The target is D,D-heptose 1,7-bisphosphate phosphatase.

Target sequence: MGEMQAVFIDRDGTLGGTGHFIHPRDFTLYPRALEAIALLKGSGLRIFAFTNQHRIARGEAAIEEFEEQFRTYGFDQAYICPHSSEAGCACRKPGIGMLLQAAAEHGLDLARCAVIGDVGDTDMIAAHRAGALKILVRTGWGEGSLTEFKHRWPDIEPDYIAAEIWEAARYLINR

Starting minibinder sequence: MTPNEIMDEIAKILLEIALKLRKKYKKAGDKRKLEIAIKFVAIFKDYLKTGKMDYEELEKTLKEV

This is the structural model for those sequences.
Amino acid sequence: MGEMQAVFIDRDGTLGGTGHFIHPRDFTLYPRALEAIALLKGSGLRIFAFTNQHRIARGEAAIEEFEEQFRTYGFDQAYICPHSSEAGCACRKPGIGMLLQAAAEHGLDLARCAVIGDVGDTDMIAAHRAGALKILVRTGWGEGSLTEFKHRWPDIEPDYIAAEIWEAARYLINR
Amino acid sequence: MTPNEIMDEIAKILLEIALKLRKKYKKAGDKRKLEIAIKFVAIFKDYLKTGKMDYEELEKTLKEV
């Protein structure tokens, strides 16, 4: 069993915002989100963004704006699905194309990676399919994912449920 | 504003209303109205996350009102 290699972190509802699209120029982090990123980096984890952003396909935001946002937060790289939900792409969560791309590019074993997200039927299904550690945050849509929307991912349980991203980071560094 | 931006603002308003109704009916113990409100939350939440409106489910939910 090897050390944890990397963590993949969703944006909307996990790092900040409300759980749905907010343009990078308007996006507000949760109070301890930067502290959480710093904690994870200080432990030696590589940190990747892992987000579906259909508004890119609609021309309402540029992928470079998201990439710069994550770079500013201290992420090592951003994996962003820019496609509409009807595109049939390989990258959109709950598909694992972005995780597989990161694994190939960075030499990762996904079984030694974690996913942190607020949505059961995208983030947790993708993590499960990839064999990654499943961390659900209760912010954004996380509480709903555990309650009224649990039926959307009925055979999957998170490995850990955190109140928010700071608690998720502390869990990761202490396991 | 573009037509998509207008629709997104309308959907945000509808989601906000659905969330308020969910809270109201949960507190009141009105299970039927709570279930309907939760369905509207799901429809507008999914639209805002994906850009895809589930018109079939929306029509069915409206008939339950």
């Amino acid at each position: 069993m090897g050390e944890m290699q990397a963590v993949f972190i969703d944006r909307d509802g996990t790092l900040g915002g409300t759980g749905h699209f907010i343009h990078p120029r308007d996006f507000t982090l949760y109070p301890r989100a930067l502290e959480a990123i710093a904690l994870l980096k200080g432990s030696g984890l590589r940190i990747f963004a892992f987000t579906n952003q259909h508004r890119i396909a609609r021309g309402e935001a540029a992928i470079e704006e998201f990439e710069e946002q994550f770079r500013t937060y201290g992420f090592d790289q951003a994996y962003i699905c820019p496609h509409s939900s009807e595109a049939g792409c390989a990258c959109r969560k709950p598909g694992i194309g972005m995780l597989l791309q990161a694994a190939a590019e960075h030499g990762l074993d996904l079984a030694r990676c974690a996913v942190i997200g607020d949505v059961g039927d995208t983030d947790m299904i993708a993590a499960h399919r990839a064999g990654a550690l499943k961390i659900l945050v209760r912010t954004g849509w996380g509480e709903g994912s555990l309650t009224e929307f649990k039926h959307r991912w009925p055979d999957i349980e998170p490995d850990y449920i955190a109140a928010e991203i700071w608690e998720a980071a502390r869990y990761l560094i202490n396991r | 504003m573009t037509p998509n931006e207008i629709m997104d603002e309308i959907a945000k308003i509808l989601l906000e209303i659905a969330l308020k109704l969910r809270k109201k009916y949960k507190k009141a113990g009105d299970k039927r109205k709570l279930e309907i409100a939760i369905k509207f939350v799901a429809i507008f939440k999914d639209y805002l996350k994906t850009g895809k409106m589930d018109y079939e489910e929306l029509e069915k939910t409206l008939k339950e009102v």

All structures and binding outcomes here are computational predictions, and none has been measured.

## D8P

What does D8P, a proline in the binder's first helix, do?

Result: Predicted affinity decreases sharply. The binder's Asp8 forms salt bridges with target Arg55 and Arg58, whereas the proline variant has no reliable bound pose. Proline removes the charge and cannot donate a backbone hydrogen bond, so a distorted helix is a plausible cause. The starting design remains the template, the best design so far, on which each variant is built.

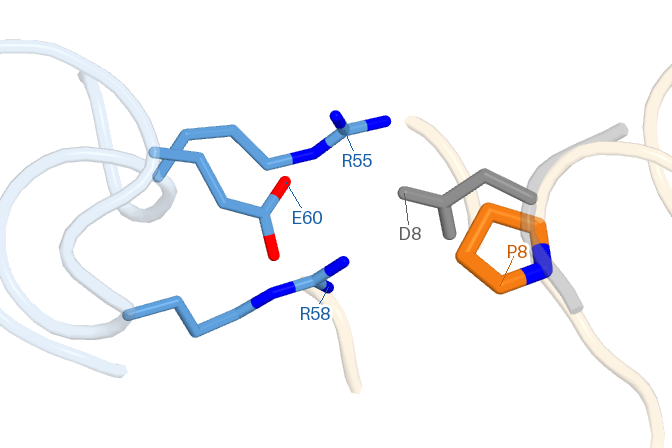
D8P laid onto the template's pose, with the old side chain gray, the new one orange, and target Arg55, Arg58 and Glu60 blue. These views use one predicted model apiece and draw its polar contacts as dashes; the text follows the consensus of the predictions, so the two can differ.

## I38L

Does rearranging a side chain's branches with I38L, in helix 2, matter?

Result: The substitution is predicted to be harmless, with no real gain. Leucine rests against target Glu148 just as isoleucine does, suggesting that either shape suits this contact. The template keeps Ile38.

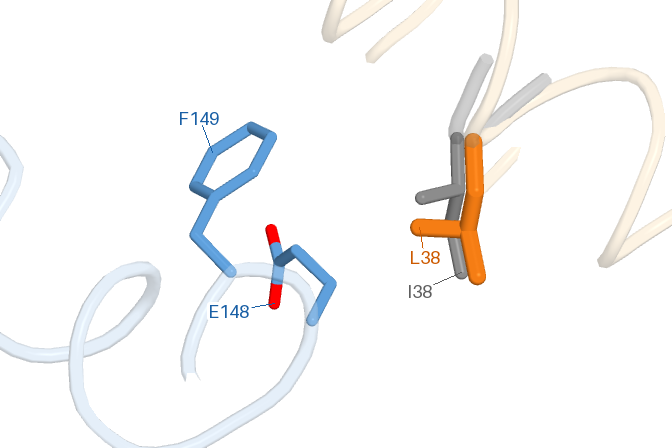
I38L with target Glu148 and Phe149.

## V41F

How does V41F, an aromatic ring one turn further along, fare?

Result: The modelled interaction gets weaker. The binder's Val41 lies against target Trp141, but with phenylalanine the binder cannot be placed confidently. The ring is probably too large for the space beside the tryptophan.

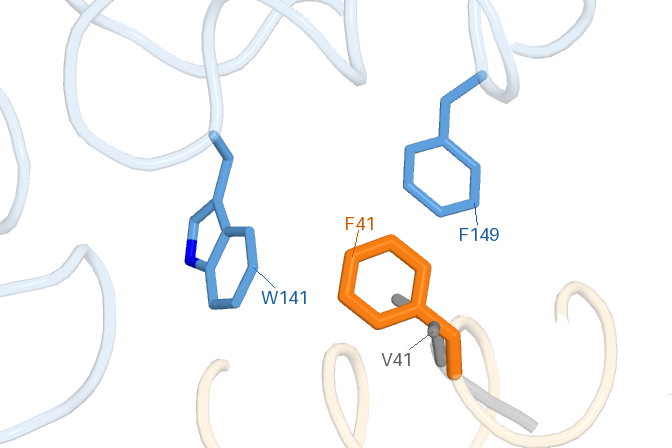
V41F with target Trp141 and Phe149.

## N4W

What happens with N4W, near the start of helix 1?

Result: Predicted affinity decreases. The binder's small, polar Asn4 sits against target Arg58, and tryptophan leaves the docking uncertain. Although aromatic rings can stack on arginine, this spot may not accommodate one so bulky.

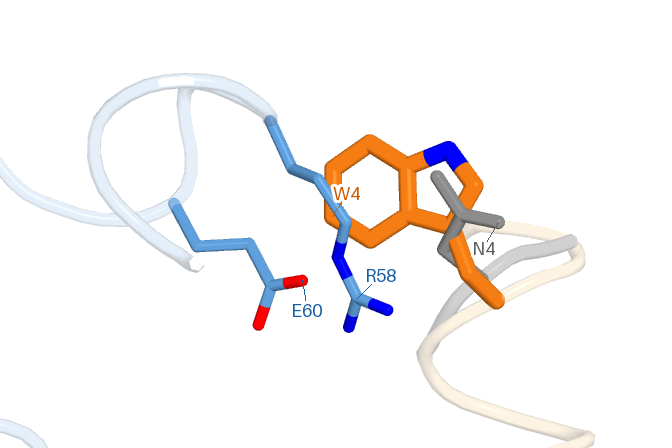
N4W with target Arg58 and Glu60.

## K12E

What comes of reversing a charge in helix 1 with K12E?

Result: The modelled interface improves, and K12E enters the template. The binder's Lys12 only grazes target His20, while glutamate brushes both His20 and Arg55. No salt bridge appears, but a negative charge plausibly suits the neighborhood of that arginine better than a positive one.

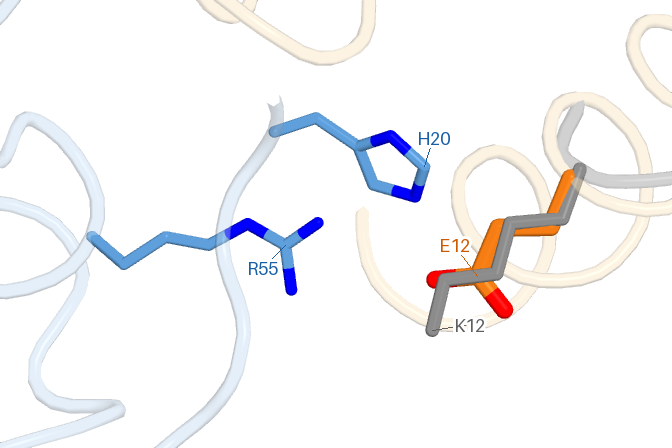
K12E with target His20 and Arg55.

## A42F

How does the binder respond to A42F, a much larger side chain in helix 2?

Result: This is predicted to be very harmful. The binder's Ala42 nestles against target Phe149, and the variant has no dependable binding arrangement. A methyl group likely lets the helix approach closely, where a ring would hold it off.

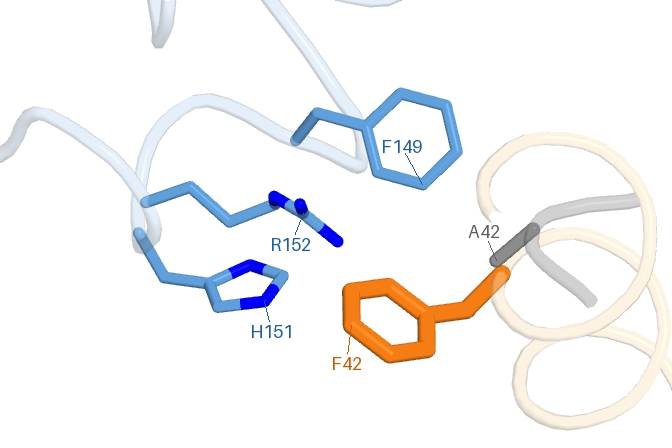
A42F with target Phe149, His151 and Arg152.

## L15F

What if L15F trades one hydrophobic residue for another in helix 1?

Result: The modelled interaction gets much weaker. The binder's Leu15 packs against target Trp141, but no convincing complex emerges with phenylalanine. Shape seems to matter here, since a flat, rigid ring fills space differently from a branched chain.

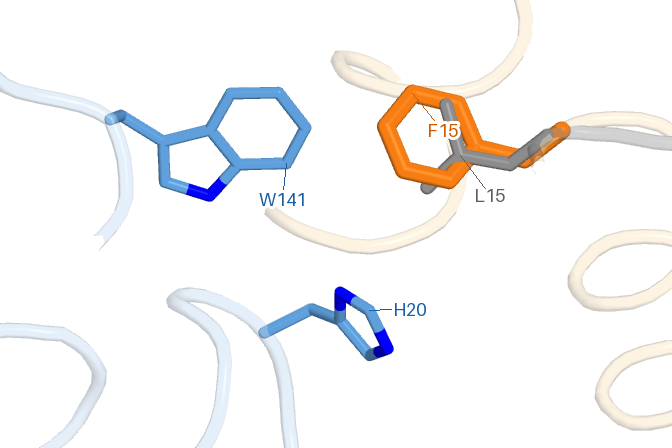
L15F with target His20 and Trp141.

## K23D

Does K23D, a charge reversal late in helix 1, make a difference?

Result: Predicted affinity increases, so K23D joins K12E in the template. Neither lysine nor aspartate touches the target consistently, and the contacts do not explain the gain. A longer-range electrostatic effect is one possibility.

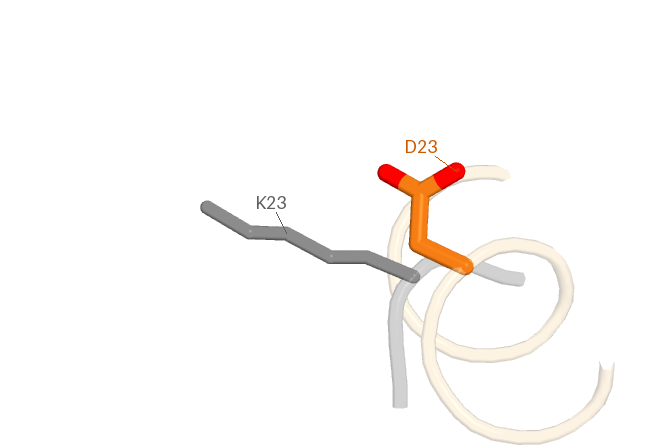
K23D, with no target residue close enough to be drawn.

## K45F

What follows when K45F replaces a charge in helix 2 with a ring?

Result: The modelled interface deteriorates. The binder's Lys45 lies across target Trp141 and Phe149, despite the like charge of nearby Arg152. Phenylalanine removes that repulsion but keeps only the Trp141 contact, suggesting that lysine's flexible chain spans the two rings better. New contacts from binder Lys49, Thr50 and Lys52 to target Arg92, Ser85 and Glu86, respectively, do not compensate.

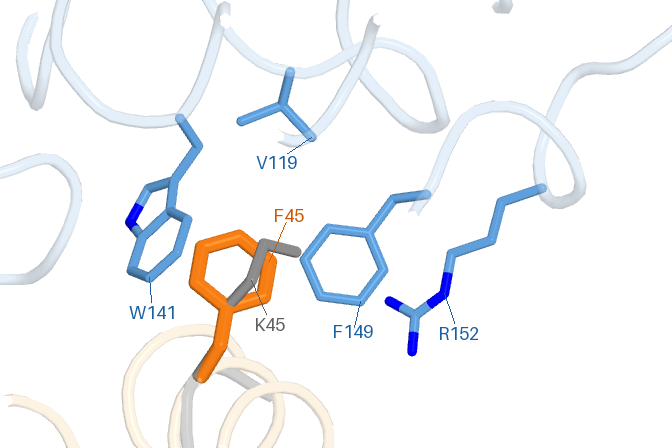
K45F with target Val119, Trp141, Phe149 and Arg152.

## L48P

What is the effect of L48P, near the end of helix 2?

Result: Predicted affinity falls steeply. The binder's Leu48 leans on target His20, while the variant's position on the target is uncertain. Proline may both sacrifice that packing and bend the helix, and this variant cannot separate the two effects.

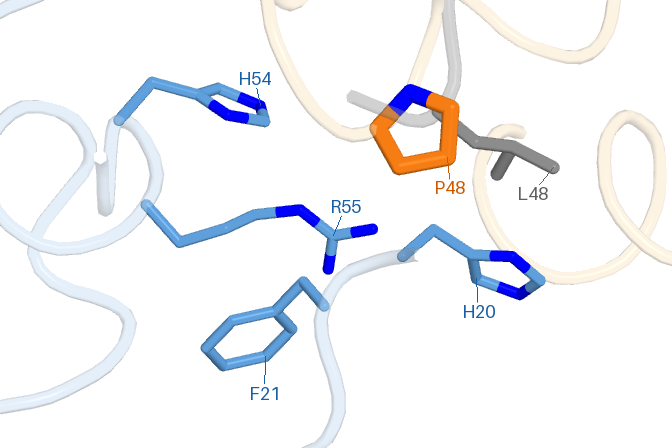
L48P laid onto the template's pose, with target His20, Phe21, His54 and Arg55.

## D46Y

How does D46Y, exchanging an acid for an aromatic residue in helix 2, turn out?

Result: The modelled interaction becomes far weaker. The binder's Asp46 forms a salt bridge with target Arg152, and the tyrosine variant yields no trustworthy pose. Losing the charge pair is a likely cause, though added bulk could contribute.

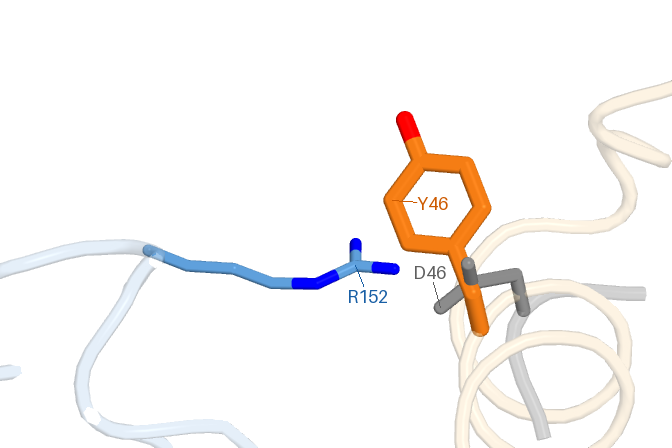
D46Y with target Arg152.

## D8G

Back in helix 1, what happens when D8G removes the side chain altogether?

Result: Predicted affinity is about unchanged, and the template retains Asp8. Glycine gives up the salt bridges to target Arg55 and Arg58, but also avoids the like charge of target Glu60. Meanwhile, the backbone of binder Lys49 gains a hydrogen bond to target Arg92. These changes may offset one another, which suggests that D8P suffers mainly from proline's effect on the helix.

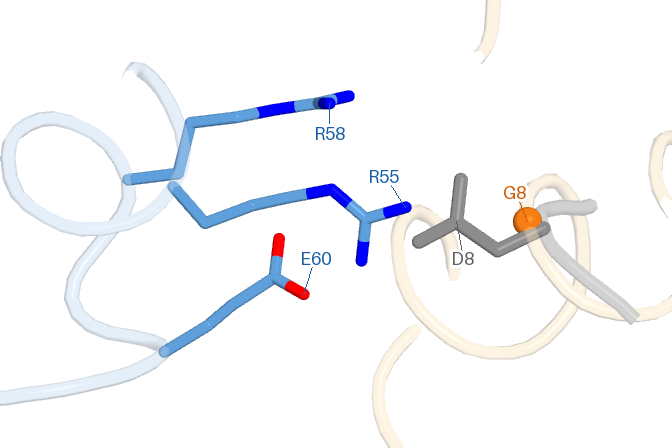
D8G with target Arg55, Arg58 and Glu60.

## L19Y

What does L19Y, a tyrosine further along helix 1, bring?

Result: The modelled interface deteriorates markedly. The template's Leu19 has no persistent target contact. Tyrosine reaches target Trp141, and binder Glu12 gains a hydrogen bond to target His20, but binder Val41 loses its contact with Trp141. The new ring appears to displace more valuable packing than it supplies.

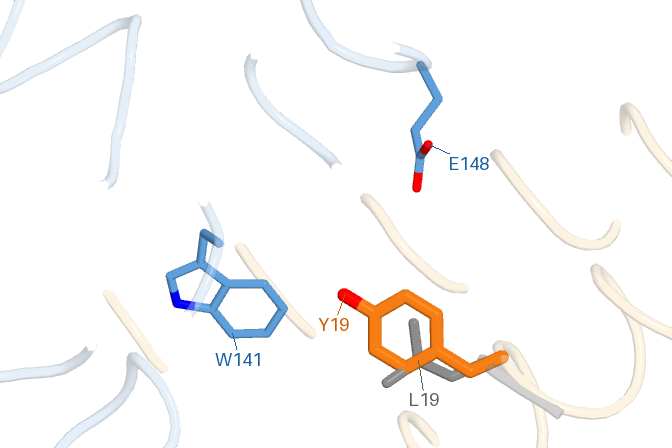
L19Y with target Trp141 and Glu148.

## G51Q

How does G51Q, adding a side chain to the loop after helix 2, perform?

Result: It is predicted to be strongly harmful. The backbone of binder Gly51 hydrogen-bonds to target His54. Glutamine instead presses against target His54 and Arg58 and hydrogen-bonds to the latter, while binder Lys49 and Thr50 pick up target Arg92 and Ser85. Glycine may allow a loop shape and backbone bond that these additions cannot replace.

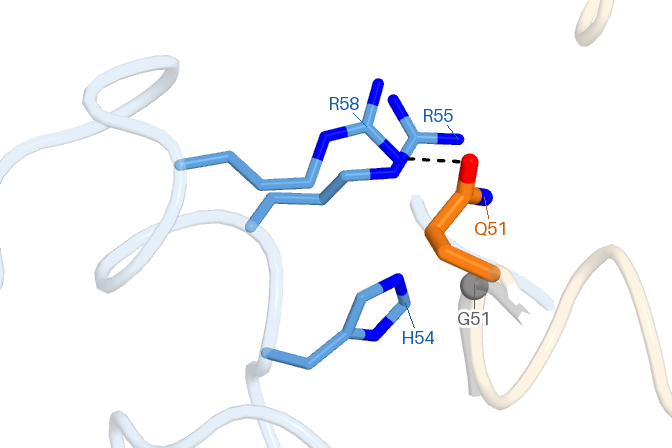
G51Q with target His54, Arg55 and Arg58.

## E5Q

What if E5Q neutralizes a charge early in helix 1?

Result: Predicted affinity increases greatly, and E5Q is carried into the template. The binder's Glu5 has no lasting target contact, whereas glutamine lightly touches target Arg58 and Glu60. Relief of repulsion from Glu60 may explain the gain. The backbone bond from binder Lys49 to target Arg92 also appears, but it occurs in unimproved variants too, so it is unlikely to be the whole reason.

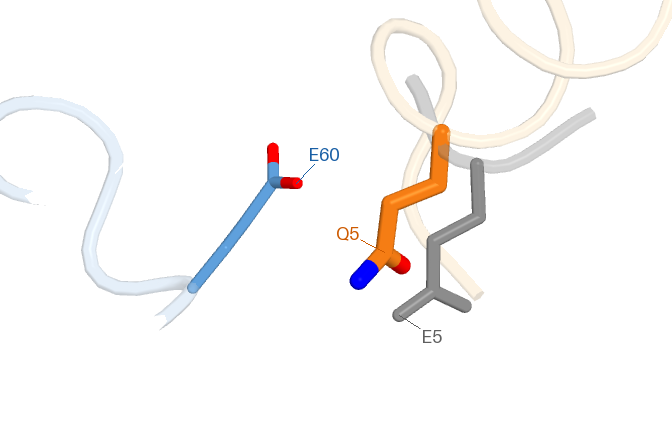
E5Q with target Glu60.

## E64M

Does E64M, a hydrophobic substitution in helix 3, change anything?

Result: The modelled interaction stays much the same. Neither side chain engages the target steadily, which fits a position with little role in the interface. The template keeps Glu64.

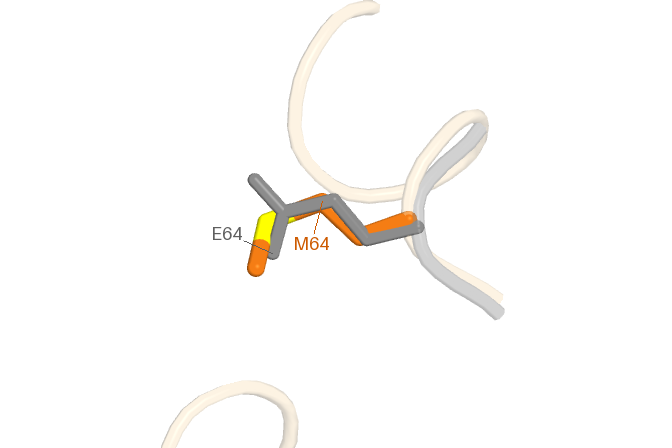
E64M, with no target residue near enough to be drawn.

## What the predictions favor

The best design combines E5Q, K12E and K23D. Its modelled interface is confident, and its predicted affinity is far above the starting design's.

Final sequence: MTPNQIMDEIAEILLEIALKLRDKYKKAGDKRKLEIAIKFVAIFKDYLKTGKMDYEELEKTLKEV

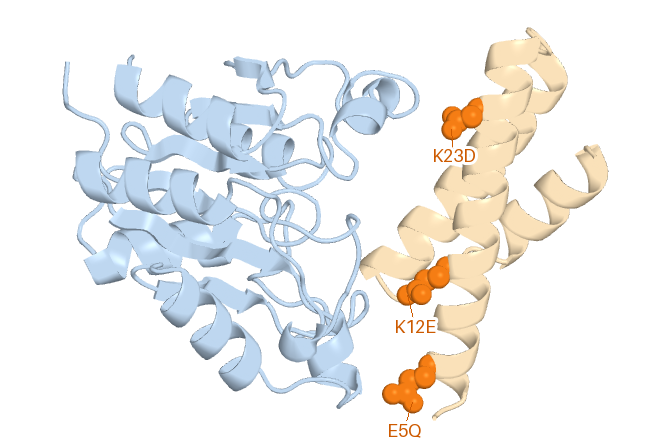
The whole final complex, with the target pale blue, the binder pale orange, and side chains that differ from the start as orange spheres.

The predictions favor nonaromatic packing around target Trp141 and Phe149, supplied in the final binder by Leu15, Leu19, Val41, a small Ala42 and the long chain of Lys45. An aromatic substitution at each of these positions lowers predicted affinity.

Around that patch, the binder's acidic Asp46 pairs with target Arg152, and its basic Arg22 with target Glu148, which accepts either isoleucine or leucine from binder position 38. The binder's Leu48 provides hydrophobic packing on target His20. Backbone hydrogen bonds from binder Lys49, Thr50 and Gly51 secure the end of helix 2 and its loop, where glycine is preferred to glutamine.

Near target Arg55, Arg58 and Glu60, the models favor a binder with a modest side chain at position 4, neutral glutamine at 5 and an acid at 12, while Asp8 can give way to glycine. Away from the interface, they prefer aspartate to lysine at binder position 23. They argue against proline in the contacting helices, large rings in snug sites, and assuming that extra contacts mean higher predicted affinity.